# A minibinder for a DUF192 domain-containing protein

The target was the DUF192 domain-containing protein from Candidatus Diapherotrites archaeon.

Target sequence: MPRLIQRIGEQFHLRQVKHARTFGQRFMGLMGVSPGSYDYALVFHLHTPGKINASIHMLFMRFPIDVLFLDARQQVVDAVESLPPWTLNYTPKKDAAYIVELPAGTIAKHHITLHTPIRWT

Starting binder: QSLEEFLKGLSKGQLKVVASEAYRRAAASDDDDSEEGREFVSAIAEYAKNNDDDSSSFFFLFQ

Structure prediction before any mutation:
């Protein structure tokens, strides 16, 4: 089983990563994805950091997810465990430049906390 | 999953929900996202135009 995320020192490294960079990719997110196909982190790249700009929807989602909101330094500024399908809107508590969507339970399993750096590549 | 593959699996009501939400988010976009948002909404609208014809109308005894 490939590792999704690995703690290295004071930070976490995402090991299975897909990206949402365009408006359409970010809107689509994980809509319609089957639970059996979801074994990766989806990293959203926001053109403009913000709270409203980082708001997410769970329309047409088939499973709950964990969500990390990261600032421009890729540090966790807000986190949501097991965000349910059909949540109409969630707005992070702080400005975010990145959003990382993860399989539900990942935050608890790895004890991911505020201000933790999240890396990928 | 491509946009067309996702839209293909939606009912007319679901397509309206997706189109409405995409429009709302594109309209709320105030930066470099505005053109991409308009293009995305246009792609949904074009799909709906090409696939929302009268042939999808069905008469059932209990409808």
């Amino acid at each position: 089983m490939p590792r999704l995320i690995q703690r290295i020192g004071e930070q976490f490294h995402l090991r299975q990563v897909k990206h949402a960079r365009t408006f359409g990719q970010r809107f689509m997110g994980l809509m319609g994805v089957s639970p059996g196909s979801y074994d990766y982190a989806l990293v959203f790249h926001l053109h403009t950091p913000g709270k409203i700009n980082a708001s997410i929807h769970m329309l047409f989602m088939r499973f709950p997810i964990d969500v990390l909101f990261l600032d421009a330094r890729q540090q966790v500024v807000d986190a949501v465990e097991s965000l349910p399908p059909w949540t109409l809107n969630y707005t992070p508590k702080k400005d975010a430049a990145y959003i990382v969507e993860l399989p539900a339970g990942t935050i608890a399993k790895h004890h991911i906390t505020l201000h933790t750096p999240i890396r990928w590549t | 999953q491509s946009l067309e593959e996702f839209l293909k699996g939606l009912s007319k009501g679901q397509l309206k929900v997706v189109a409405s939400e995409a429009y709302r988010r594109a309209a709320a976009s105030d930066d470099d996202d505005s053109e991409e948002g308009r293009e995305f909404v246009s792609a949904i609208a074009e799909y709906a135009k090409n696939n929302d014809d009268d042939s999808s109308s069905f008469f059932f005894l209990f409808q």

All structures and binding changes here were computed, not measured at the bench.

## Helices 1 and 2 against the target's phenylalanines

The first mutant combined F6G and A22E. Binder Phe6, in helix 1, had rested against target Met28, Met31, Gly32 and Phe60, and binder Ala22, in helix 2, against target Phe27. The predicted grip loosened sharply, and the binder could not be placed reliably. Removing a ring and putting a charge beside a nonpolar surface could each have contributed.

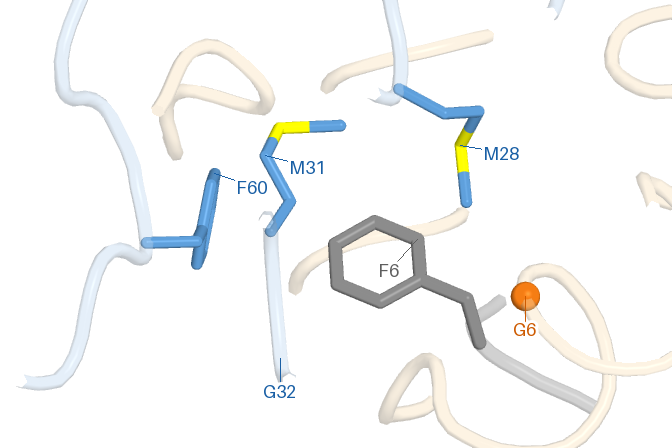
F6G laid onto the earlier pose, with the old side chain gray, the new residue orange, and target Met28, Met31, Gly32 and Phe60 blue. These views use one predicted model apiece and draw its polar contacts as dashes; only those that persist from model to model count as bonds in the text.

Q14E and A26F changed helix 2 residues that touched target Phe60 and Phe23, respectively. According to the model, the pair likely enhanced binding, and it became the running best. Both positions kept their partners, and the larger ring perhaps covered target Phe23 better. Binder Glu36 gained hydrogen bonds to target Thr22 and the Gly24 backbone, while binder Arg25 lost its bond to the target's Ser55 backbone and binder Asp33 its salt bridge to target Arg26.

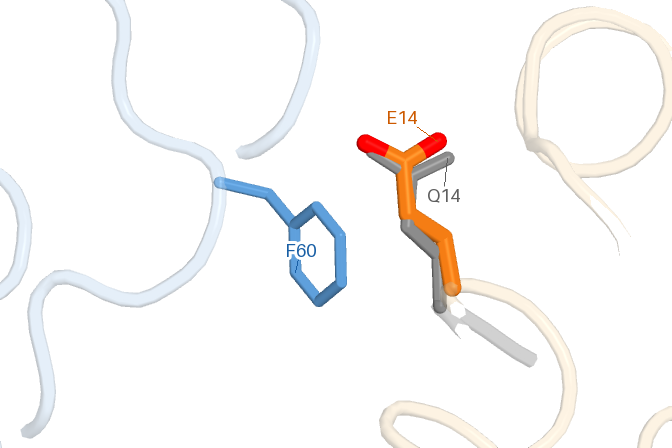
Q14E beside target Phe60.

F6Y, E14D and A22V altered the ring by the target's methionines and the contacts with target Phe60 and Phe27. The computed change in binding was a large decrease, with no dependable placement. An added hydroxyl or a branched side chain may have crowded these nonpolar sites.

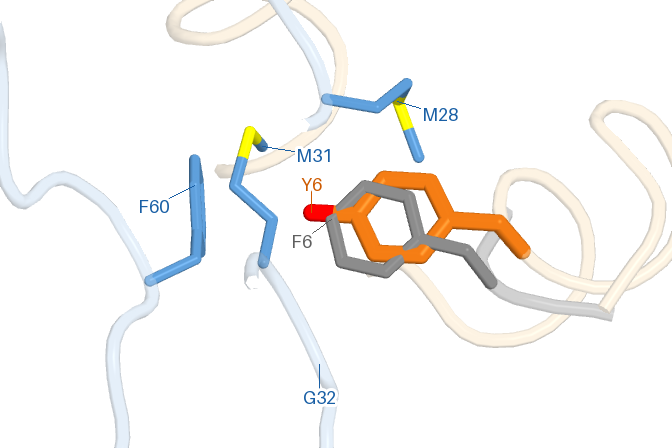
F6Y among target Met28, Met31, Gly32 and Phe60.

F6Q replaced the same ring, alongside F26W over target Phe23 and E36N at the helix 3 residue bonded to target Thr22, Phe23 and Gly24. The modelled grip slackened greatly. No trustworthy complex emerged, though polar glutamine seemed a poor substitute for the ring.

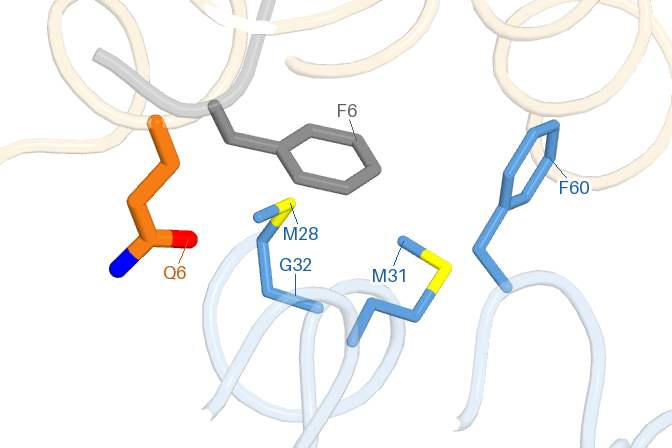
F6Q laid onto the earlier pose, with target Met28, Met31, Gly32 and Phe60.

## Around target Phe23, Phe27 and His57

R25Y and F40W changed binder residues that shared target Phe23 and Phe27. The arginine also reached target His57 and the Leu88 backbone, and the helix 3 phenylalanine met target Gly24 and Met28. The model suggested much diminished binding and left the binder's position uncertain. Lost hydrogen bonding or an oversized indole could have been responsible.

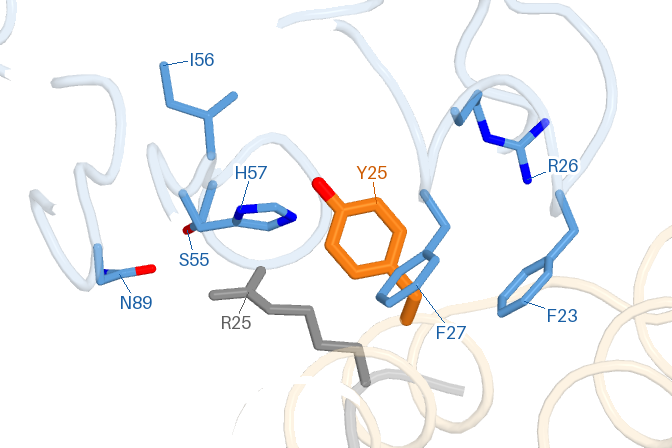
R25Y near target Phe23, Phe27, Ser55, His57 and Asn89.

The next mutant carried Q1N, E21D and D30Y. Binder Glu21 had lain along target Phe27 and Leu59, while the other two, both in loops, only grazed the target. The prediction was a decrease in binding. Binder Asp21 kept target Phe27 and hydrogen-bonded to target His57 but lost Leu59, suggesting that the new bond did not repay the shorter reach.

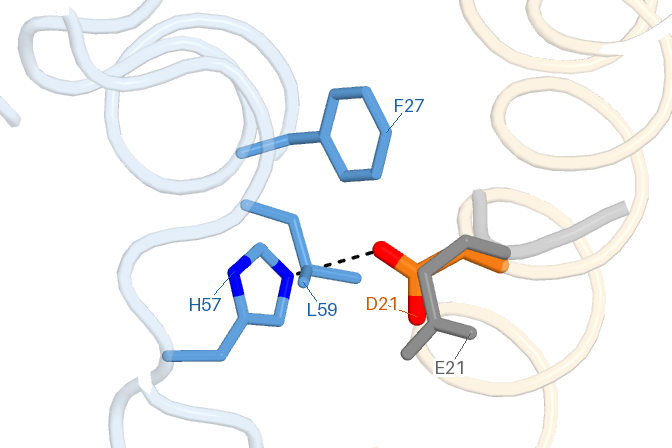
E21D with target Phe27, His57 and Leu59.

E21V revisited that glutamate, together with F26L at target Phe23 and D31S, at a loop aspartate that touched target His47 and formed a salt bridge with target Arg26. The predicted hold weakened. The valine and leucine kept their predecessors' partners, but the serine made no lasting contact. Losing the loop's contacts may have mattered, although binder Asp33 took over the salt bridge.

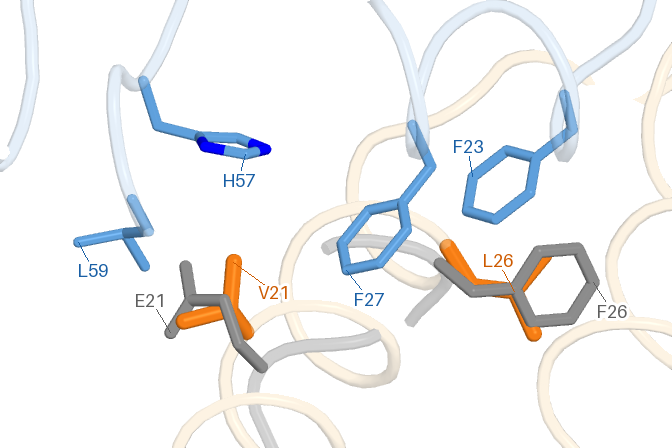
E21V and F26L with target Phe23, Phe27, His57 and Leu59.

## The nonpolar patch and its edges

V17Y, V18L and E36V came together. Both binder valines had touched target Phe60, the second also Phe27, and the glutamate had hydrogen-bonded around target Thr22. By the model's account, binding was likely about unchanged, so the running best stayed. The tyrosine added target Leu59 and the leucine target Met31, while binder Val36 touched target Thr22 without hydrogen bonds. Extra nonpolar contact may have offset the polar losses.

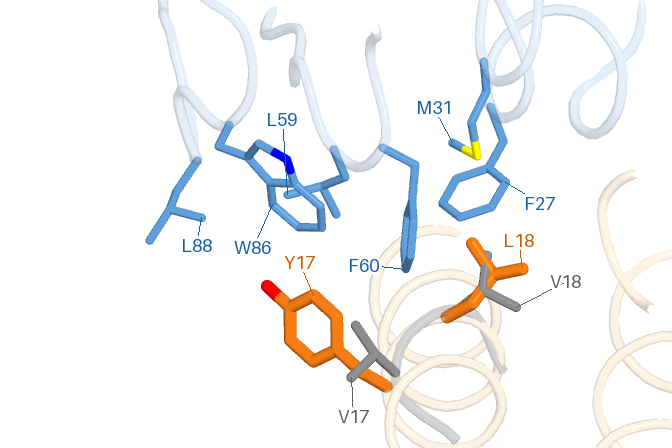
V18L and V17Y with target Phe27, Met31, Leu59, Phe60, Trp86 and Leu88.

F6N, V18I and F40Y altered both binder rings at target Met28 and the valine between target Phe27 and Phe60. Computed binding fell steeply, leaving no reliable arrangement to inspect. Polar groups at the two ring positions were a plausible cause.

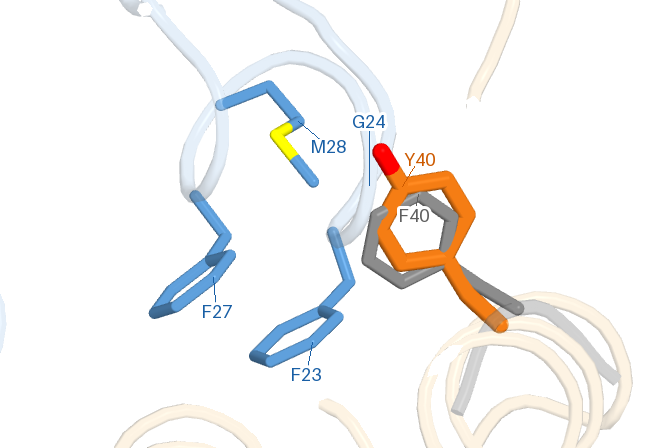
F40Y against target Phe23, Gly24, Phe27 and Met28.

E14Q restored glutamine beside target Phe60, and A22G removed the methyl resting on target Phe27. The modelled grip loosened. The glutamine kept its partner, but the glycine only brushed target Phe23 and Phe27. Alanine probably both filled a small space and steadied the helix, though the reversion may also have counted.

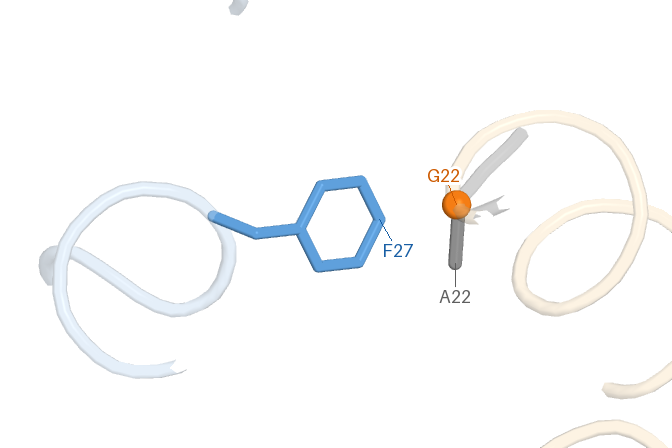
A22G beside target Phe27.

F6S and S29N changed the helix 1 ring at the target's methionines and a loop serine that skimmed target Phe23. The model pointed to greatly diminished binding. Binder Ser6 hardly reached the methionines and lost target Phe60. New contacts from binder Leu7, Val18 and Ile44 apparently could not replace the ring.

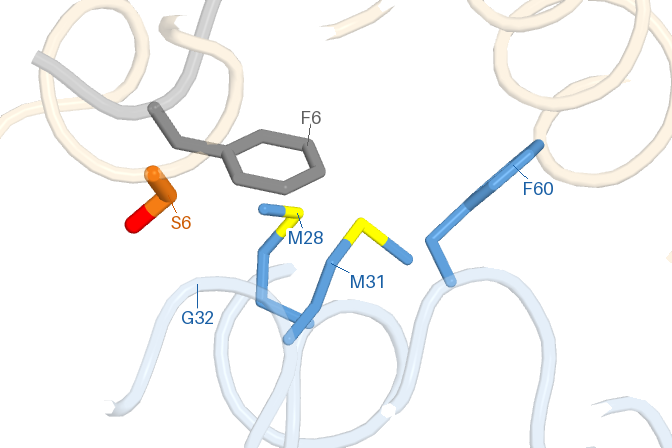
F6S with target Met28, Met31, Gly32 and Phe60.

S2I changed a residue with no lasting target contact, and E36A the glutamate bonded to target Thr22 and the Phe23 and Gly24 backbone. The predicted result was a large decrease in binding. Neither new residue engaged the target steadily. A carboxylate suits the exposed amides where a target helix begins, so its loss was the likelier cause. Valine had been tolerated there, but it retained contact and came with larger side chains elsewhere.

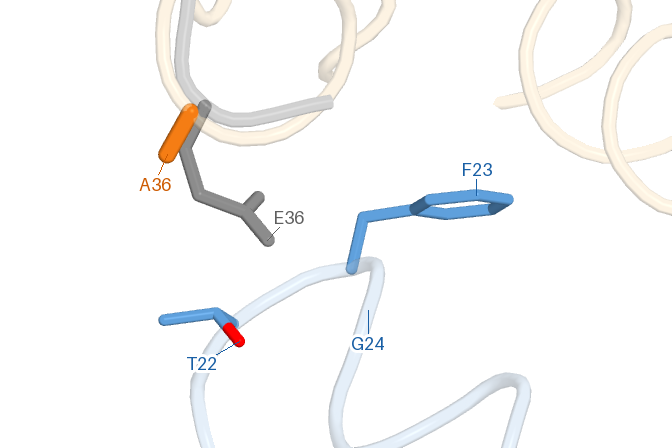
E36A near target Thr22, Phe23 and Gly24.

## The middle of helix 2

V18F, F26A and S42K changed the valine at target Phe27 and Phe60, the ring at target Phe23, and a helix 3 serine off the interface. The predicted grip tightened, and this mutant became the running best. Binder Phe18 added target Met28 and Met31, plausibly filling out the nonpolar patch. The alanine still met target Phe23, and the lysine stayed clear. Binder Arg25 and Asp33 recovered their links to target Ser55 and Arg26, while binder Glu36 lost its bonds to target Thr22 and Gly24.

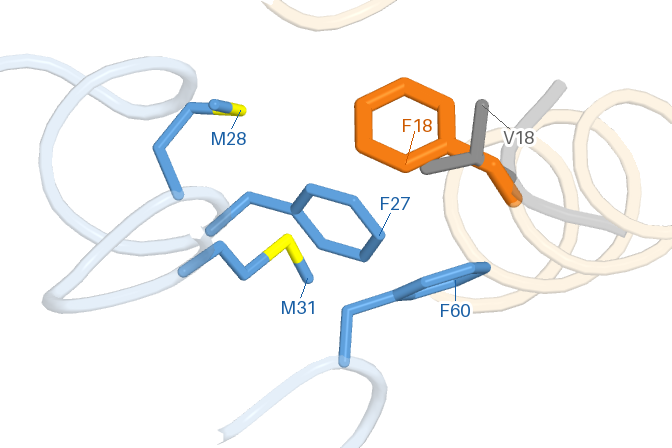
V18F among target Phe27, Met28, Met31 and Phe60.

F18V took that ring back out, with D30I at a hydrogen bond to target Thr48 and E36D at one to the target's Phe23 backbone. In the model's view, binding likely dropped a long way. The valine lost both methionines and the isoleucine made no stable contact, though the aspartate kept the backbone bond. This supported a role for the ring without isolating it.

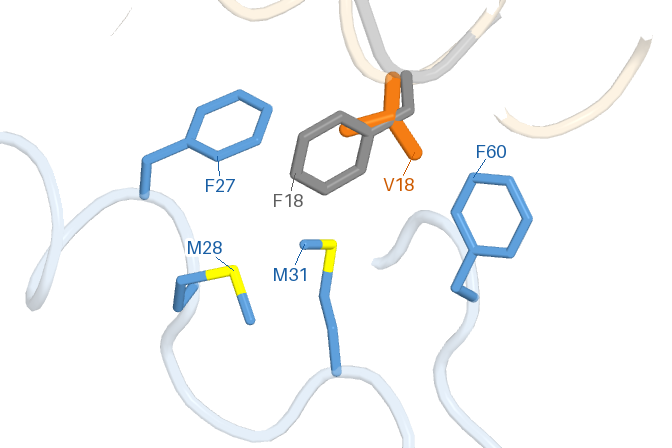
F18V with target Phe27, Met28, Met31 and Phe60.

F18I replaced the same ring, joined by E21V at target Phe27 and Leu59 and E36N at target Thr22 and Phe23. The computed change was a large decrease. The isoleucine missed target Met28, the valine kept its partners, and the asparagine lost the backbone bond. Binder Val17 also left target Phe60, so several losses probably added up.

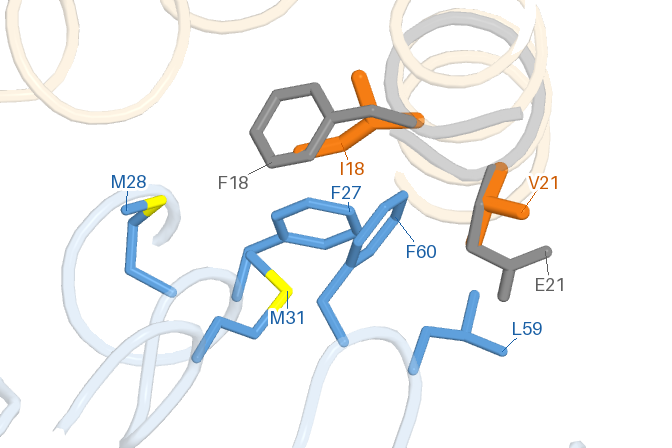
F18I and E21V with target Phe27, Met28, Met31, Leu59 and Phe60.

## Helices 2 and 3 along the target's loops

V17I, D32E and S34A changed the valine at target Phe60, an aspartate touching target His47 and bonded to Thr48, and a serine with no regular partner. The modelled grip tightened, and all three were carried into the running best. The isoleucine kept target Phe60 and the glutamate target His47. Binder Glu36 gained a hydrogen bond to that histidine as binder Asp33 lost its own, and the bonds to target Thr48 disappeared. These contacts did not clearly explain the gain.

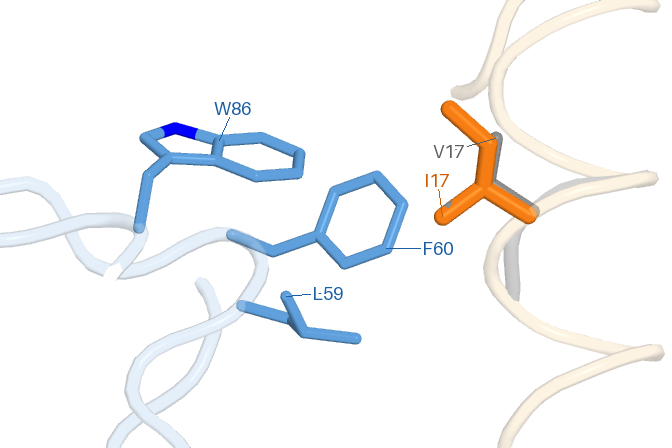
V17I near target Leu59, Phe60 and Trp86.

S20A, R25F and E46A followed. Of these, only binder Arg25 had engaged the target, lying against its Phe23, Phe27 and His57 and hydrogen-bonding to its Asn89 and Ser55 backbone. The model indicated much weaker binding. The new ring met target Phe23, Arg26 and Phe27 but, like tyrosine earlier, presumably could not replace arginine's polar reach.

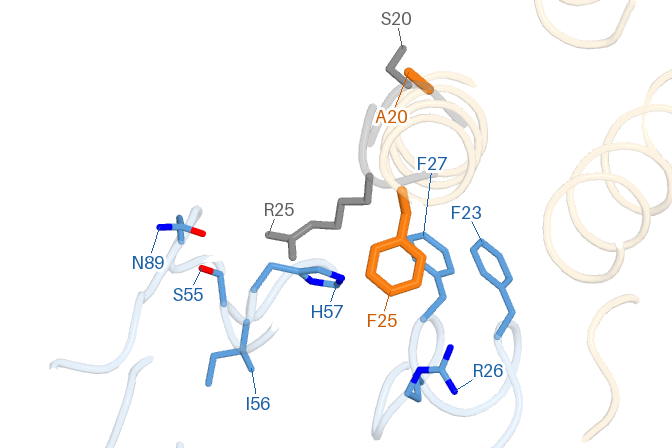
R25F and S20A with target Phe23, Arg26, Phe27, Ser55, His57 and Asn89.

## The whole interface

The best design carried Q14E, V17I, V18F, D32E, S34A and S42K. It was predicted to bind far better than the start, with a confidently modelled interface.

Final binder: QSLEEFLKGLSKGELKIFASEAYRRAAASDDEDAEEGREFVKAIAEYAKNNDDDSSSFFFLFQ

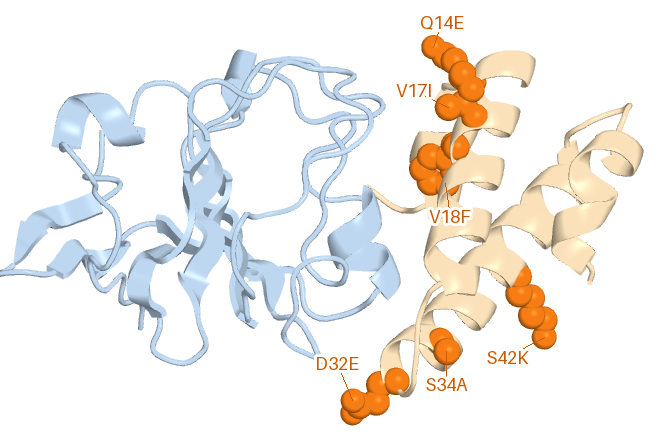
The final complex, with the target pale blue, the binder pale orange and side chains that differ from the start as orange spheres.

Although mutations always came in groups, the predictions favored phenylalanines at binder positions 6, 18 and 40, covering target Phe23, Phe27, Met28, Met31 and Phe60. Around them, they favored binder Glu14 and a nonpolar residue such as Ile17 at target Phe60, binder Glu21 reaching target Leu59, and a small binder Ala22 against target Phe27. Alanine sufficed at position 26. On the polar side, they favored binder Arg25 reaching target Ser55 and Asn89, binder Glu36 at the start of the target helix, and acidic side chains near target Arg26 and His47.

The predictions disfavored every mutant that replaced binder Phe6, Glu21, Ala22, Arg25 or Phe40, even conservatively, as well as those that shrank Phe18 or gave up Glu36 without added nonpolar contact.